The target was 2-hydroxymuconate semialdehyde hydrolase from the Terrabacteria group.

Target sequence: MTEIHERTVTTNGYSTFLLESGAENPETVILLHGGGPGATASSNWRGFMPLLSEYRVLAPDLVGYGRTDHPDEGPAALLGWLRMRVEQVLALMDALGIARAHLVGNSMGGALAMHLLMAEPGRFQRVSLMGSAGGEAHPTPEVMRMVTFYKDPSMSALENLTTWFVYDEDLLDRSVSSIVAERHREIMRPEVRRSYTRFFSPTSTPAEAAVPPSALRRMPHPFLVVHGREDRFVAPESSVYLQQHLPNAQLHIFEKCGHWVQIEKAQGYAVLLRTFLSGAL

Starting minibinder sequence: MNKERYAELLLELFPHSFVYAVEWFVYDFKEMKEDGASKEELEKFADDFFKNLIEKFKENLKLVL

In silico complex, binder last:
């Protein structure tokens, strides 16, 4: 059984919490969680981490989420938060002595992965994007509901929103219920609510993270772009857009799969991801 | 991190993200109107949105000045 360790590391004068496995392995993969209500490294990645046993796997809580610090005076704009998270991940790599790493990003974490490449292209190797934000950023009712989630942060509201994240509740019955319970505990924390509502203010939009074709074409890194066909939050066409503009990108769309590919198609994604990271794909 | 280079790249993102931001504004404006928002509420929303958008752009510019 792969052991997952909890660590806290000082990054730019604040505390970053992360999950780590496989610390003895020579190659590092950093897993970047999404931006939904109550998201954490644990709720996004803990169940997936054992499938990458040949890698040193790091899954940080991004600043403003989980057990990482929640700045009182965080940026008023979503892009400012994204910049802080770029600095956070780079500082984490420096503090841990990691010169280069692979990246895996879910949703907001995919946008963050691309911004990391823009900021420090030489620090990153292979990149996988999963249900990724940062491509096309057209509005949808589902994203609007997520952005305004704290209008009703009840358990039943979170359960309802969660049914939109997954394709088939019956296939994920145990996994979804434990994730909902974990996320509900998170949304009830005052600092988590403060960060989320500051990040998603009424005049802030996910569009702030969008990466134009000209920037995408300047990312020579190998990419594996994956998407669930039934993703209601980010249309699969956004991953087609990314694949079309990234110079070195492969695309895989999972049938009968929603937004959380790493949960709904964990085994299939892990096989594909490991093959890609090894250089065989 | 080369802060100046990253800031210059972020300036390239602004025209692209601006187009989507206006699309989000139009979506929200239509939803508010359908939900019965008053003319005053709609005008305030528009004023606040575009004031904030300009402020965000100015914040990004500070990184390259």
């Amino acid at each position: 059984m792969t052991e997952i360790h909890e660590r806290t590391v000082t990054t730019n004068g604040y505390s970053t919490f992360l999950l780590e496995s496989g610390a003895e392995n020579p190659e590092t993969v950093i897993l970047l969680h999404g931006g939904g209500p109550g998201a954490t490294a644990s709720s996004n990645w803990r169940g997936f981490m054992p499938l990458l046993s040949e890698y040193r796997v790091l899954a940080p809580d991004l600043v403003g989420y989980g057990r990482t610090d929640h700045p009182d005076e965080g940026p008023a704009a979503l892009l400012g938060w994204l910049r802080m998270r770029v600095e956070q991940v780079l500082a984490l790599m420096d503090a841990l002595g990691i010169a280069r790493a692979h990246l895996v990003g879910n949703s907001m974490g995919g946008a963050l992965a691309m911004h990391l490449l823009m900021a420090e292209p030489g620090r990153f190797q292979r990149v996988s994007l999963m249900g990724s934000a940062g491509g096309e950023a057209h509005p949808t009712p589902e994203v609007m509901r997520m952005v305004t989630f704290y209008k009703d942060p009840s358990m039943s509201a979170l359960e309802n929103l969660t049914t939109w994240f997954v394709y088939d509740e019956d296939l994920l019955d145990r996994s979804v219920s434990s994730i909902v319970a974990e996320r509900h505990r998170e949304i009830m924390r005052p600092e988590v609510r403060r960060s989320y509502t500051r990040f998603f203010s009424p005049t802030s939009t996910p569009a702030e993270a969008a990466v134009p074709p000209s920037a995408l074409r300047r990312m020579p890194h190998p990419f594996l772009v994956v998407h669930g066909r039934e993703d209601r939050f980010v249309a699969p066409e956004s991953s087609v857009y990314l694949q079309q503009h990234l110079p070195n990108a492969q695309l895989h769309i999972f049938e009968k799969c929603g937004h959380w590919v790493q949960i709904e198609k964990a085994q299939g994604y892990a096989v594909l991801l490991r093959t890609f990271l090894s250089g065989a794909l | 991190m080369n802060k100046e280079r990253y800031a210059e790249l972020l300036l390239e993102l602004f025209p692209h993200s601006f187009v989507y931001a206006v699309e989000w504004f139009v979506y929200d404006f239509k939803e508010m109107k359908e939900d019965g928002a008053s003319k005053e509420e709609l005008e305030k929303f528009a004023d606040d949105f575009f004031k904030n958008l300009i402020e965000k752009f100015k914040e990004n510019l500070k990184l390259v000045l």

All structures and binding outcomes described here were computed, not measured.

The first trial made D48N in the binder's second helix, where Asp48 had no steady contact with the target. The predicted verdict was a gain. Asn48 made no steady contact either, although binder Phe14 now met target Leu79 and binder Trp24 met target Ala207. Nothing at the changed position explained the gain. This variant became the parent, the design on which further changes were made.

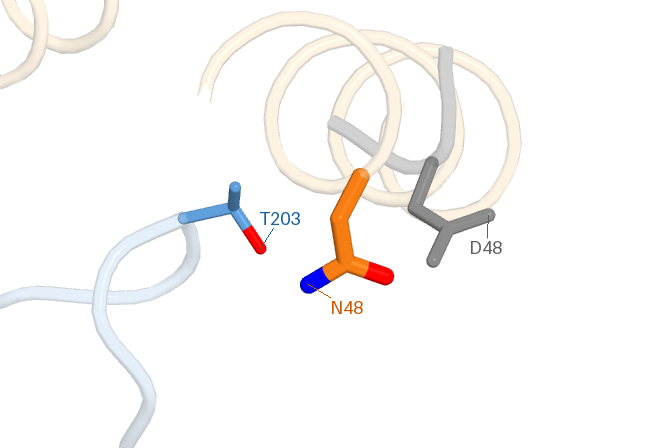
D48N near target Thr203, with the old side chain in gray, the new one in orange and target residues in blue. Only one of the repeated predictions is pictured each time, with dashes for its possible hydrogen bonds; the description keeps to bonds found in a majority of the models.

Trial 2 made L63G in the second helix. Binder Leu63 lay against target Leu79 and Gly80 and had a backbone hydrogen bond to Arg83. Incorporating L63G was predicted to reduce affinity sharply, and the parent was kept. The variant could not be placed reliably on the target. Glycine probably removed useful hydrophobic contact and may also have loosened the end of the helix.

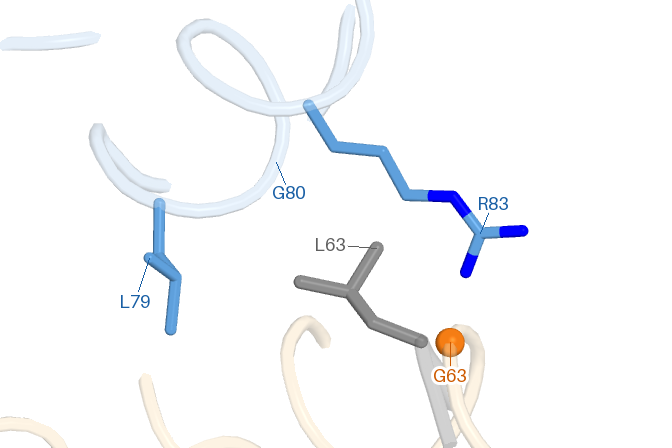
L63G overlaid on the parent's pose, with target Leu79, Gly80 and Arg83.

Trial 3 made N2R in the binder's opening loop, where Asn2 had a backbone hydrogen bond to target Glu120. The modelled complex was likely looser than the parent's, so the change was dropped. Arg2 only grazed target Ala119, and the bond to Glu120 disappeared, as did one from binder Arg5 to the backbone of target Met118. Arginine may have unsettled the way this end of the binder sat.

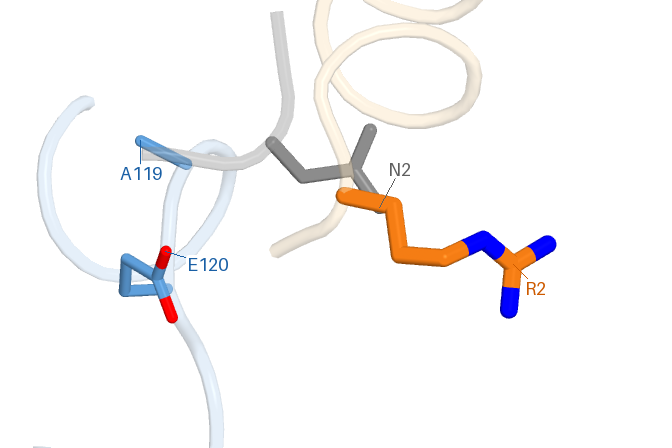
N2R beside target Ala119 and Glu120.

Trial 4 made S17R in the first helix, where binder Ser17 rested against target Glu208. The computed effect on binding was strongly detrimental, and serine stayed. No dependable bound arrangement emerged. Arginine can pair with glutamate, but this site may have lacked room for so long a side chain.

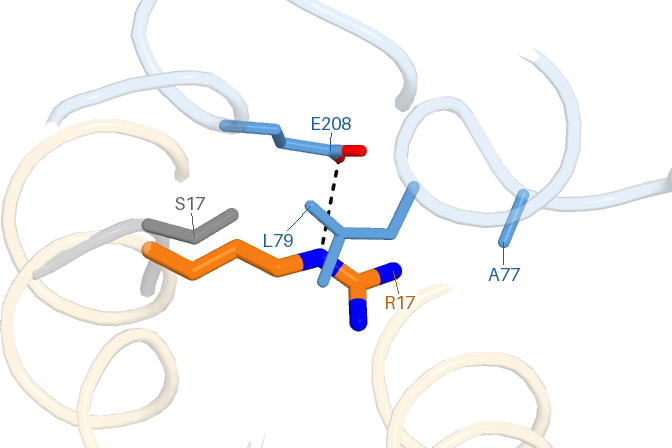
S17R with target Ala77, Leu79 and Glu208.

Trial 5 made L9F in the first helix, where binder Leu9 touched target Met118. The variant showed far better predicted binding and became the parent. Phe9 reached target His115, Val211 and Ala215 as well as Met118. A flat ring may have suited this largely nonpolar patch better than branched leucine did, although the extra contacts were not necessarily the cause.

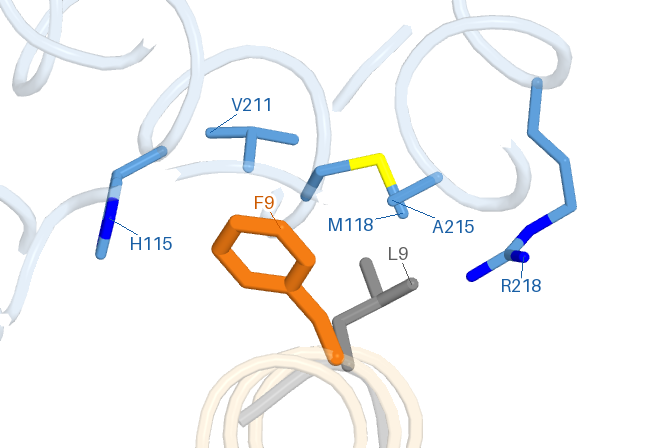
L9F among target His115, Met118, Val211 and Ala215.

Trial 6 combined N2M, L13I and Y27W. Binder Asn2 had its backbone bond to target Glu120, while in the first helix Leu13 touched target Pro212 and Tyr27 touched target Pro139 and Pro141. The predicted verdict was a loss, and the parent stood. Met2 lay against Glu120 without the bond, Ile13 met target Leu79 instead of Pro212, and Trp27 kept both prolines. Binder Met1 also lost its hold on target Glu87, Leu90 and Ala119. A disturbed opening loop was again a plausible cause, but no single change could be blamed.

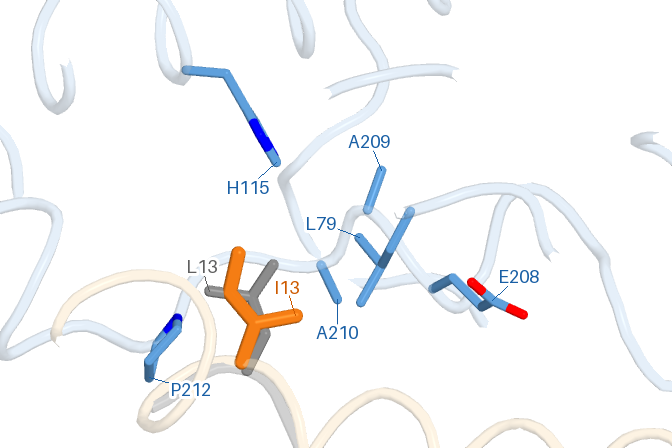
L13I with target Leu79, Ala210 and Pro212.

Trial 7 combined R5Y, Y20M and F49Q. In the binder's first helix, Arg5 touched target Met118 and Pro121 and bonded to the Met118 backbone, while Tyr20 touched target Ala137, Ala207 and Ala210. In the second, Phe49 met target Pro202 and Thr203. Incorporating the three was predicted to reduce affinity, and none was kept. Tyr5 retained the packing without the hydrogen bond, Met20 kept only Ala207, and Gln49 only Thr203. Thinner coverage of the target's loops may have contributed.

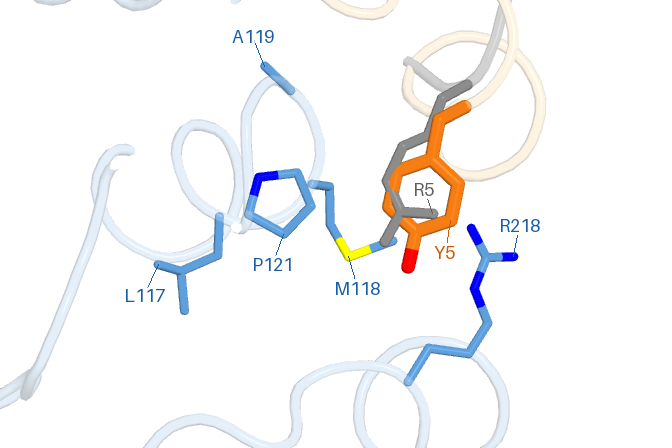
R5Y near target Met118, Ala119 and Pro121.

Trial 8 combined H16F and Y20K in the first helix with K56S in the second. Binder His16 touched target Pro212, and Tyr20 touched target Ala137, Ala207 and Ala210. Binder Lys56 met target Ala77, bonded to the Thr203 backbone and formed a salt bridge with Glu208. The modelled complex was likely tighter than the parent's, and all three changes were carried forward. Phe16 spread along the target loop from Ala210 to Pro213, and Lys20 formed a salt bridge with target Glu136. Ser56 kept the Thr203 bond and hydrogen-bonded to Glu208. Broader nonpolar contact and the new charge pair could both have helped, but their shares could not be separated.

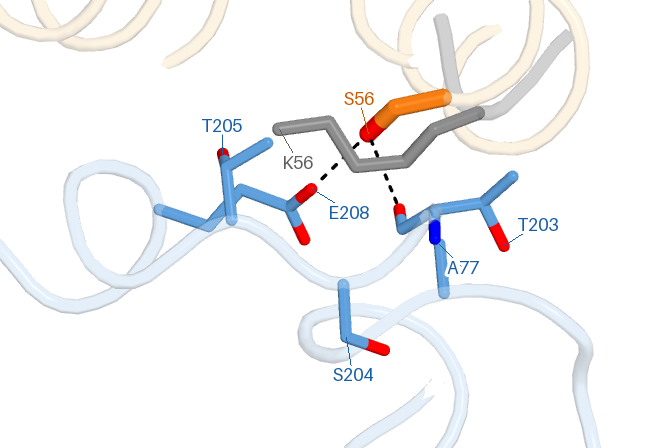
K56S with target Ala77, Thr203 and Glu208.

Trial 9 made F14I in the first helix, where binder Phe14 leaned on target Leu79. The computed effect on binding was about neutral, and the parent was retained. Ile14 only brushed Leu79, which suggested that close contact from this position mattered little.

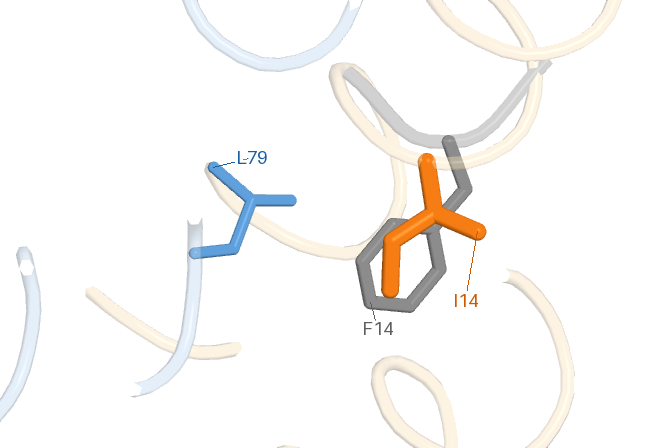
F14I beside target Leu79.

Trial 10 combined M1H, K3N and E12D. Binder Met1 lay against target Glu87, Leu90 and Ala119, and Lys3 sat near the like charge of target Arg83. Binder Glu12, in the first helix, touched target Pro212, bonded to Ser214 and the Ala215 backbone, and formed a salt bridge with Arg218. The variant showed poorer predicted binding and was set aside. His1 scarcely reached Glu87, Asn3 had no steady partner, and Asp12 kept only the salt bridge. Losing methionine's packing and glutamate's reach probably outweighed any relief of charge repulsion.

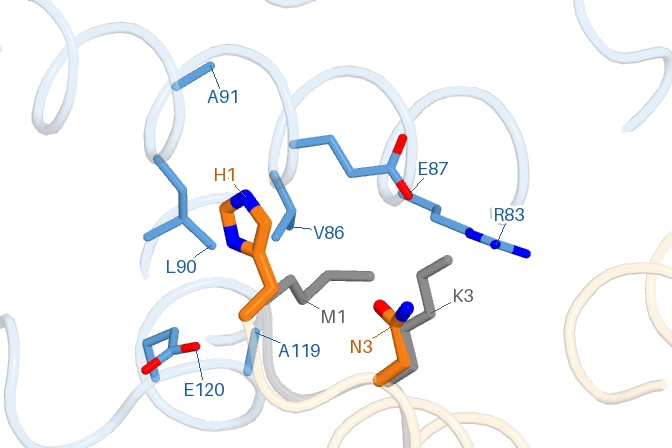
M1H and K3N with target Arg83, Glu87, Leu90 and Ala119.

Trial 11 combined M1Y, F16D and E59V. Binder Met1 touched target Glu87, Leu90 and Ala119, Phe16 covered target Ala210 to Pro213, and Glu59 in the second helix met target Ala76. The predicted verdict was a large loss, leaving the parent in place. Tyr1 hydrogen-bonded to Glu87 and Val59 added target Ala77, but Asp16 held only Pro212. A short, charged side chain on a nonpolar loop was a likely liability, though it was not tested alone.

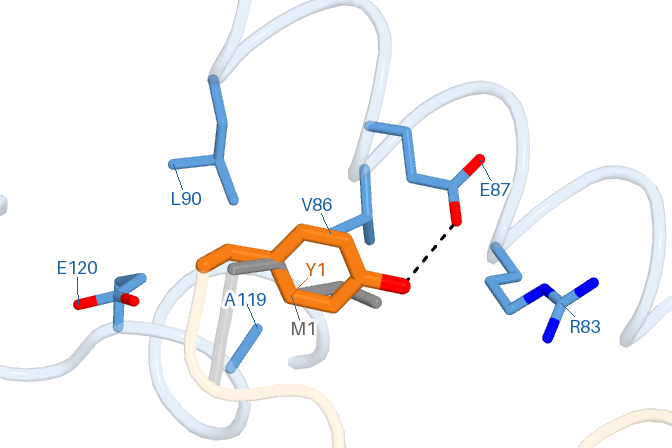
M1Y near target Glu87, Leu90 and Glu120.

Trial 12 made Y6I in the first helix. Binder Tyr6 nestled among target Arg83, Val86, His115 and Ala119 and hydrogen-bonded to His115. Incorporating Y6I was predicted to reduce affinity greatly, so tyrosine stayed. The variant's position on the target was uncertain. Isoleucine has neither the ring nor the hydroxyl, and probably could not bridge these helical parts of the target.

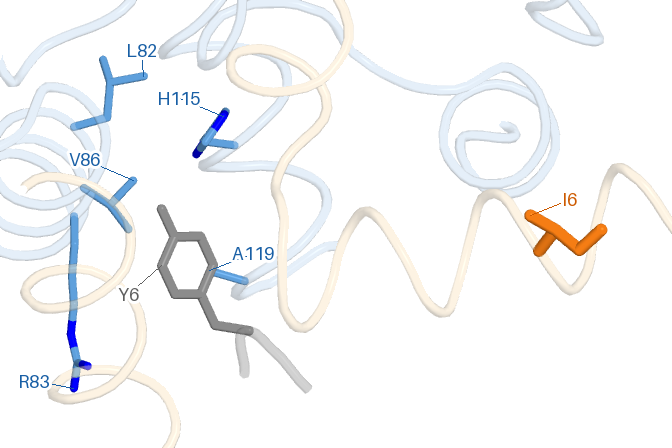
Y6I overlaid on the parent's pose, with target Arg83, Val86, His115 and Ala119.

Trial 13 combined R5K, F9H and K20R. Binder Arg5 touched target Met118 and Pro121, Phe9 touched target His115, Met118 and Ala215, and Lys20 met target Ala207 and paired with Glu136. The modelled complex was likely looser than the parent's, and the set was dropped. Lys5 kept only Pro121, His9 touched only Met118 and bonded to its backbone, and Arg20 met Glu136 without a salt bridge. Preserving charge did not preserve the contacts, and several small losses may have added up.

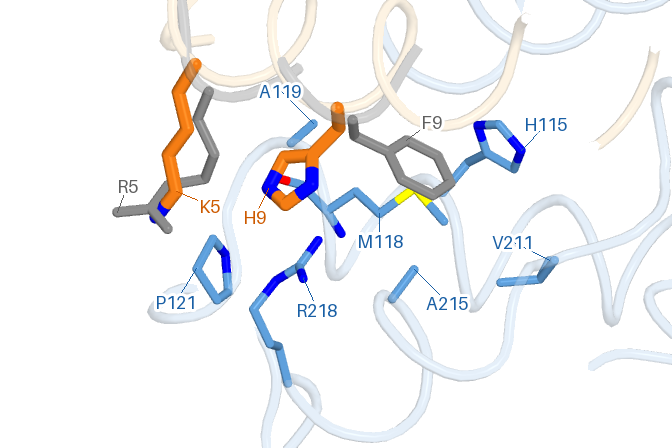
F9H and R5K with target His115, Met118, Pro121 and Ala215.

Trial 14 combined R5M, F16L and N52G. Binder Arg5 lay on target Met118 and Pro121, Phe16 on target Ala210 to Pro213, and Asn52 in the second helix on target Pro202. The computed effect on binding was severely detrimental, and the parent remained. Met5 lost Met118, Leu16 lost target Val211 and Pro213, and Gly52 only skimmed target Thr203. Reduced packing at all three sites, perhaps with a helix made more flexible by glycine, offered a reasonable explanation.

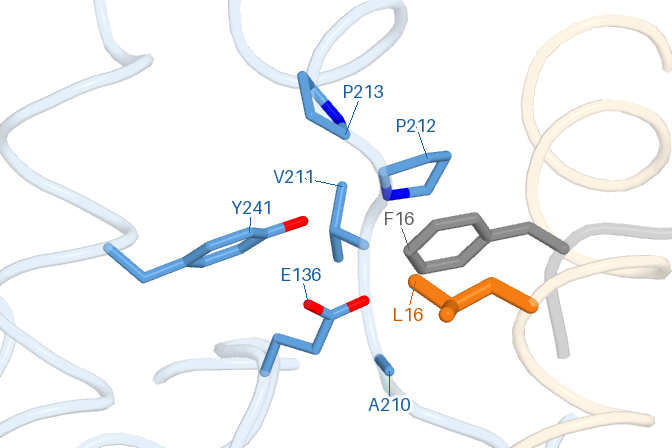
F16L with target Ala210, Val211, Pro212 and Pro213.

Trial 15 made F16Y, altering the binder ring that covered target Ala210 to Pro213. The variant showed essentially unchanged predicted binding and was not adopted. Tyr16 kept most of the loop contact and hydrogen-bonded to target Glu136 and Tyr241. Those bonds may only have repaid the cost of taking a hydroxyl out of water.

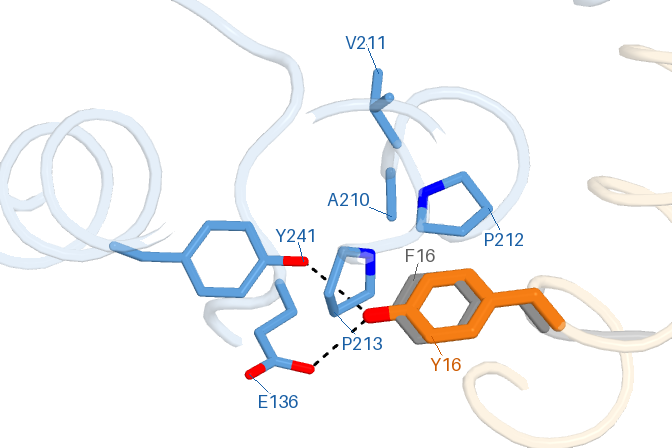
F16Y with target Glu136, Ala210, Pro212, Pro213 and Tyr241.

Trial 16 made F9M, where binder Phe9 touched target His115, Met118 and Ala215. The predicted verdict was neutral, and phenylalanine stayed. Met9 touched target Met118, Ala215 and Arg218, while binder Tyr6 and Leu13 gained contact with Met118. A flexible nonpolar chain, helped by its neighbors, apparently served about as well as the ring.

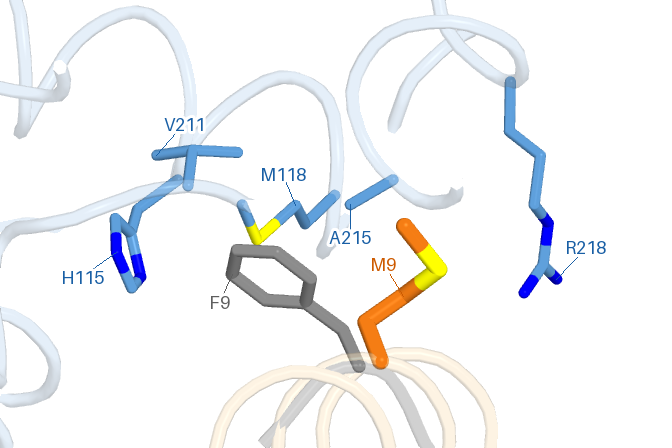
F9M among target His115, Met118, Ala215 and Arg218.

Trial 17 made F9A, starting from the same contacts of binder Phe9 with target His115, Met118 and Ala215. Incorporating F9A was predicted to leave affinity about the same, and the parent was kept. Ala9 touched only Met118, which binder Tyr6 and Leu13 again reached, perhaps in compensation. Since alanine did about as well as phenylalanine, the ring's extra contacts could not by themselves explain its large predicted advantage over leucine.

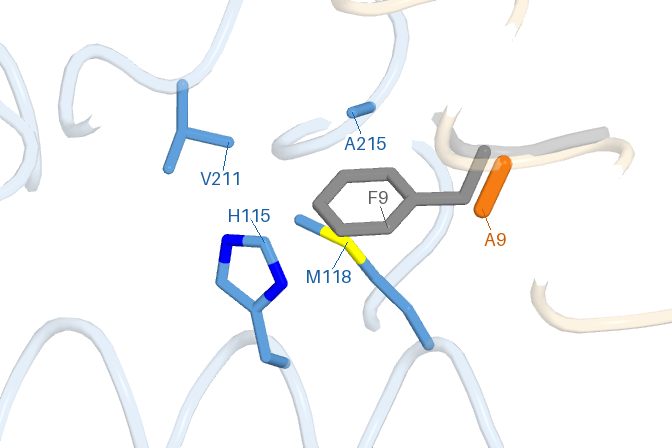
F9A with target His115, Met118, Val211 and Ala215.

The best design overall came from trial 8. It carried L9F, H16F, Y20K, D48N and K56S, and was predicted to bind far better than the start, with a confidently modelled interface.

Final sequence: MNKERYAEFLLELFPFSFVKAVEWFVYDFKEMKEDGASKEELEKFADNFFKNLIESFKENLKLVL

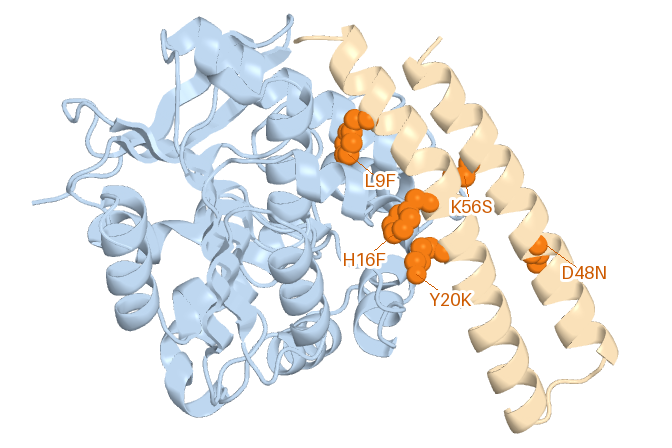
The final complex, with the target in pale blue, the binder in pale orange and side chains that differ from the start as orange spheres.

Against this target, the predictions most clearly favored three binder residues: Tyr6 to pack and hydrogen-bond at target His115, Leu63 to cover target Leu79 and Gly80, and a small residue such as Ser17 beside target Ala207 and Glu208. They also favored keeping binder Asn2 with its backbone bond to target Glu120. An aromatic ring at binder position 16, either phenylalanine or tyrosine, suited the target loop from Ala210 to Pro213. Combined changes gave less certain support to binder Met1 on target Leu90, Glu12 reaching target Ser214 and Arg218, and Lys20 pairing with target Glu136.

Binder position 9 accepted phenylalanine, methionine or alanine, position 14 accepted phenylalanine or isoleucine, and position 48 did better with asparagine than aspartate for no evident reason. The predictions argued against arginine at positions 2 and 17, isoleucine at 6, leucine at 9 and glycine at 63, and more tentatively against giving up the ring at 16 or shortening the acid at 12.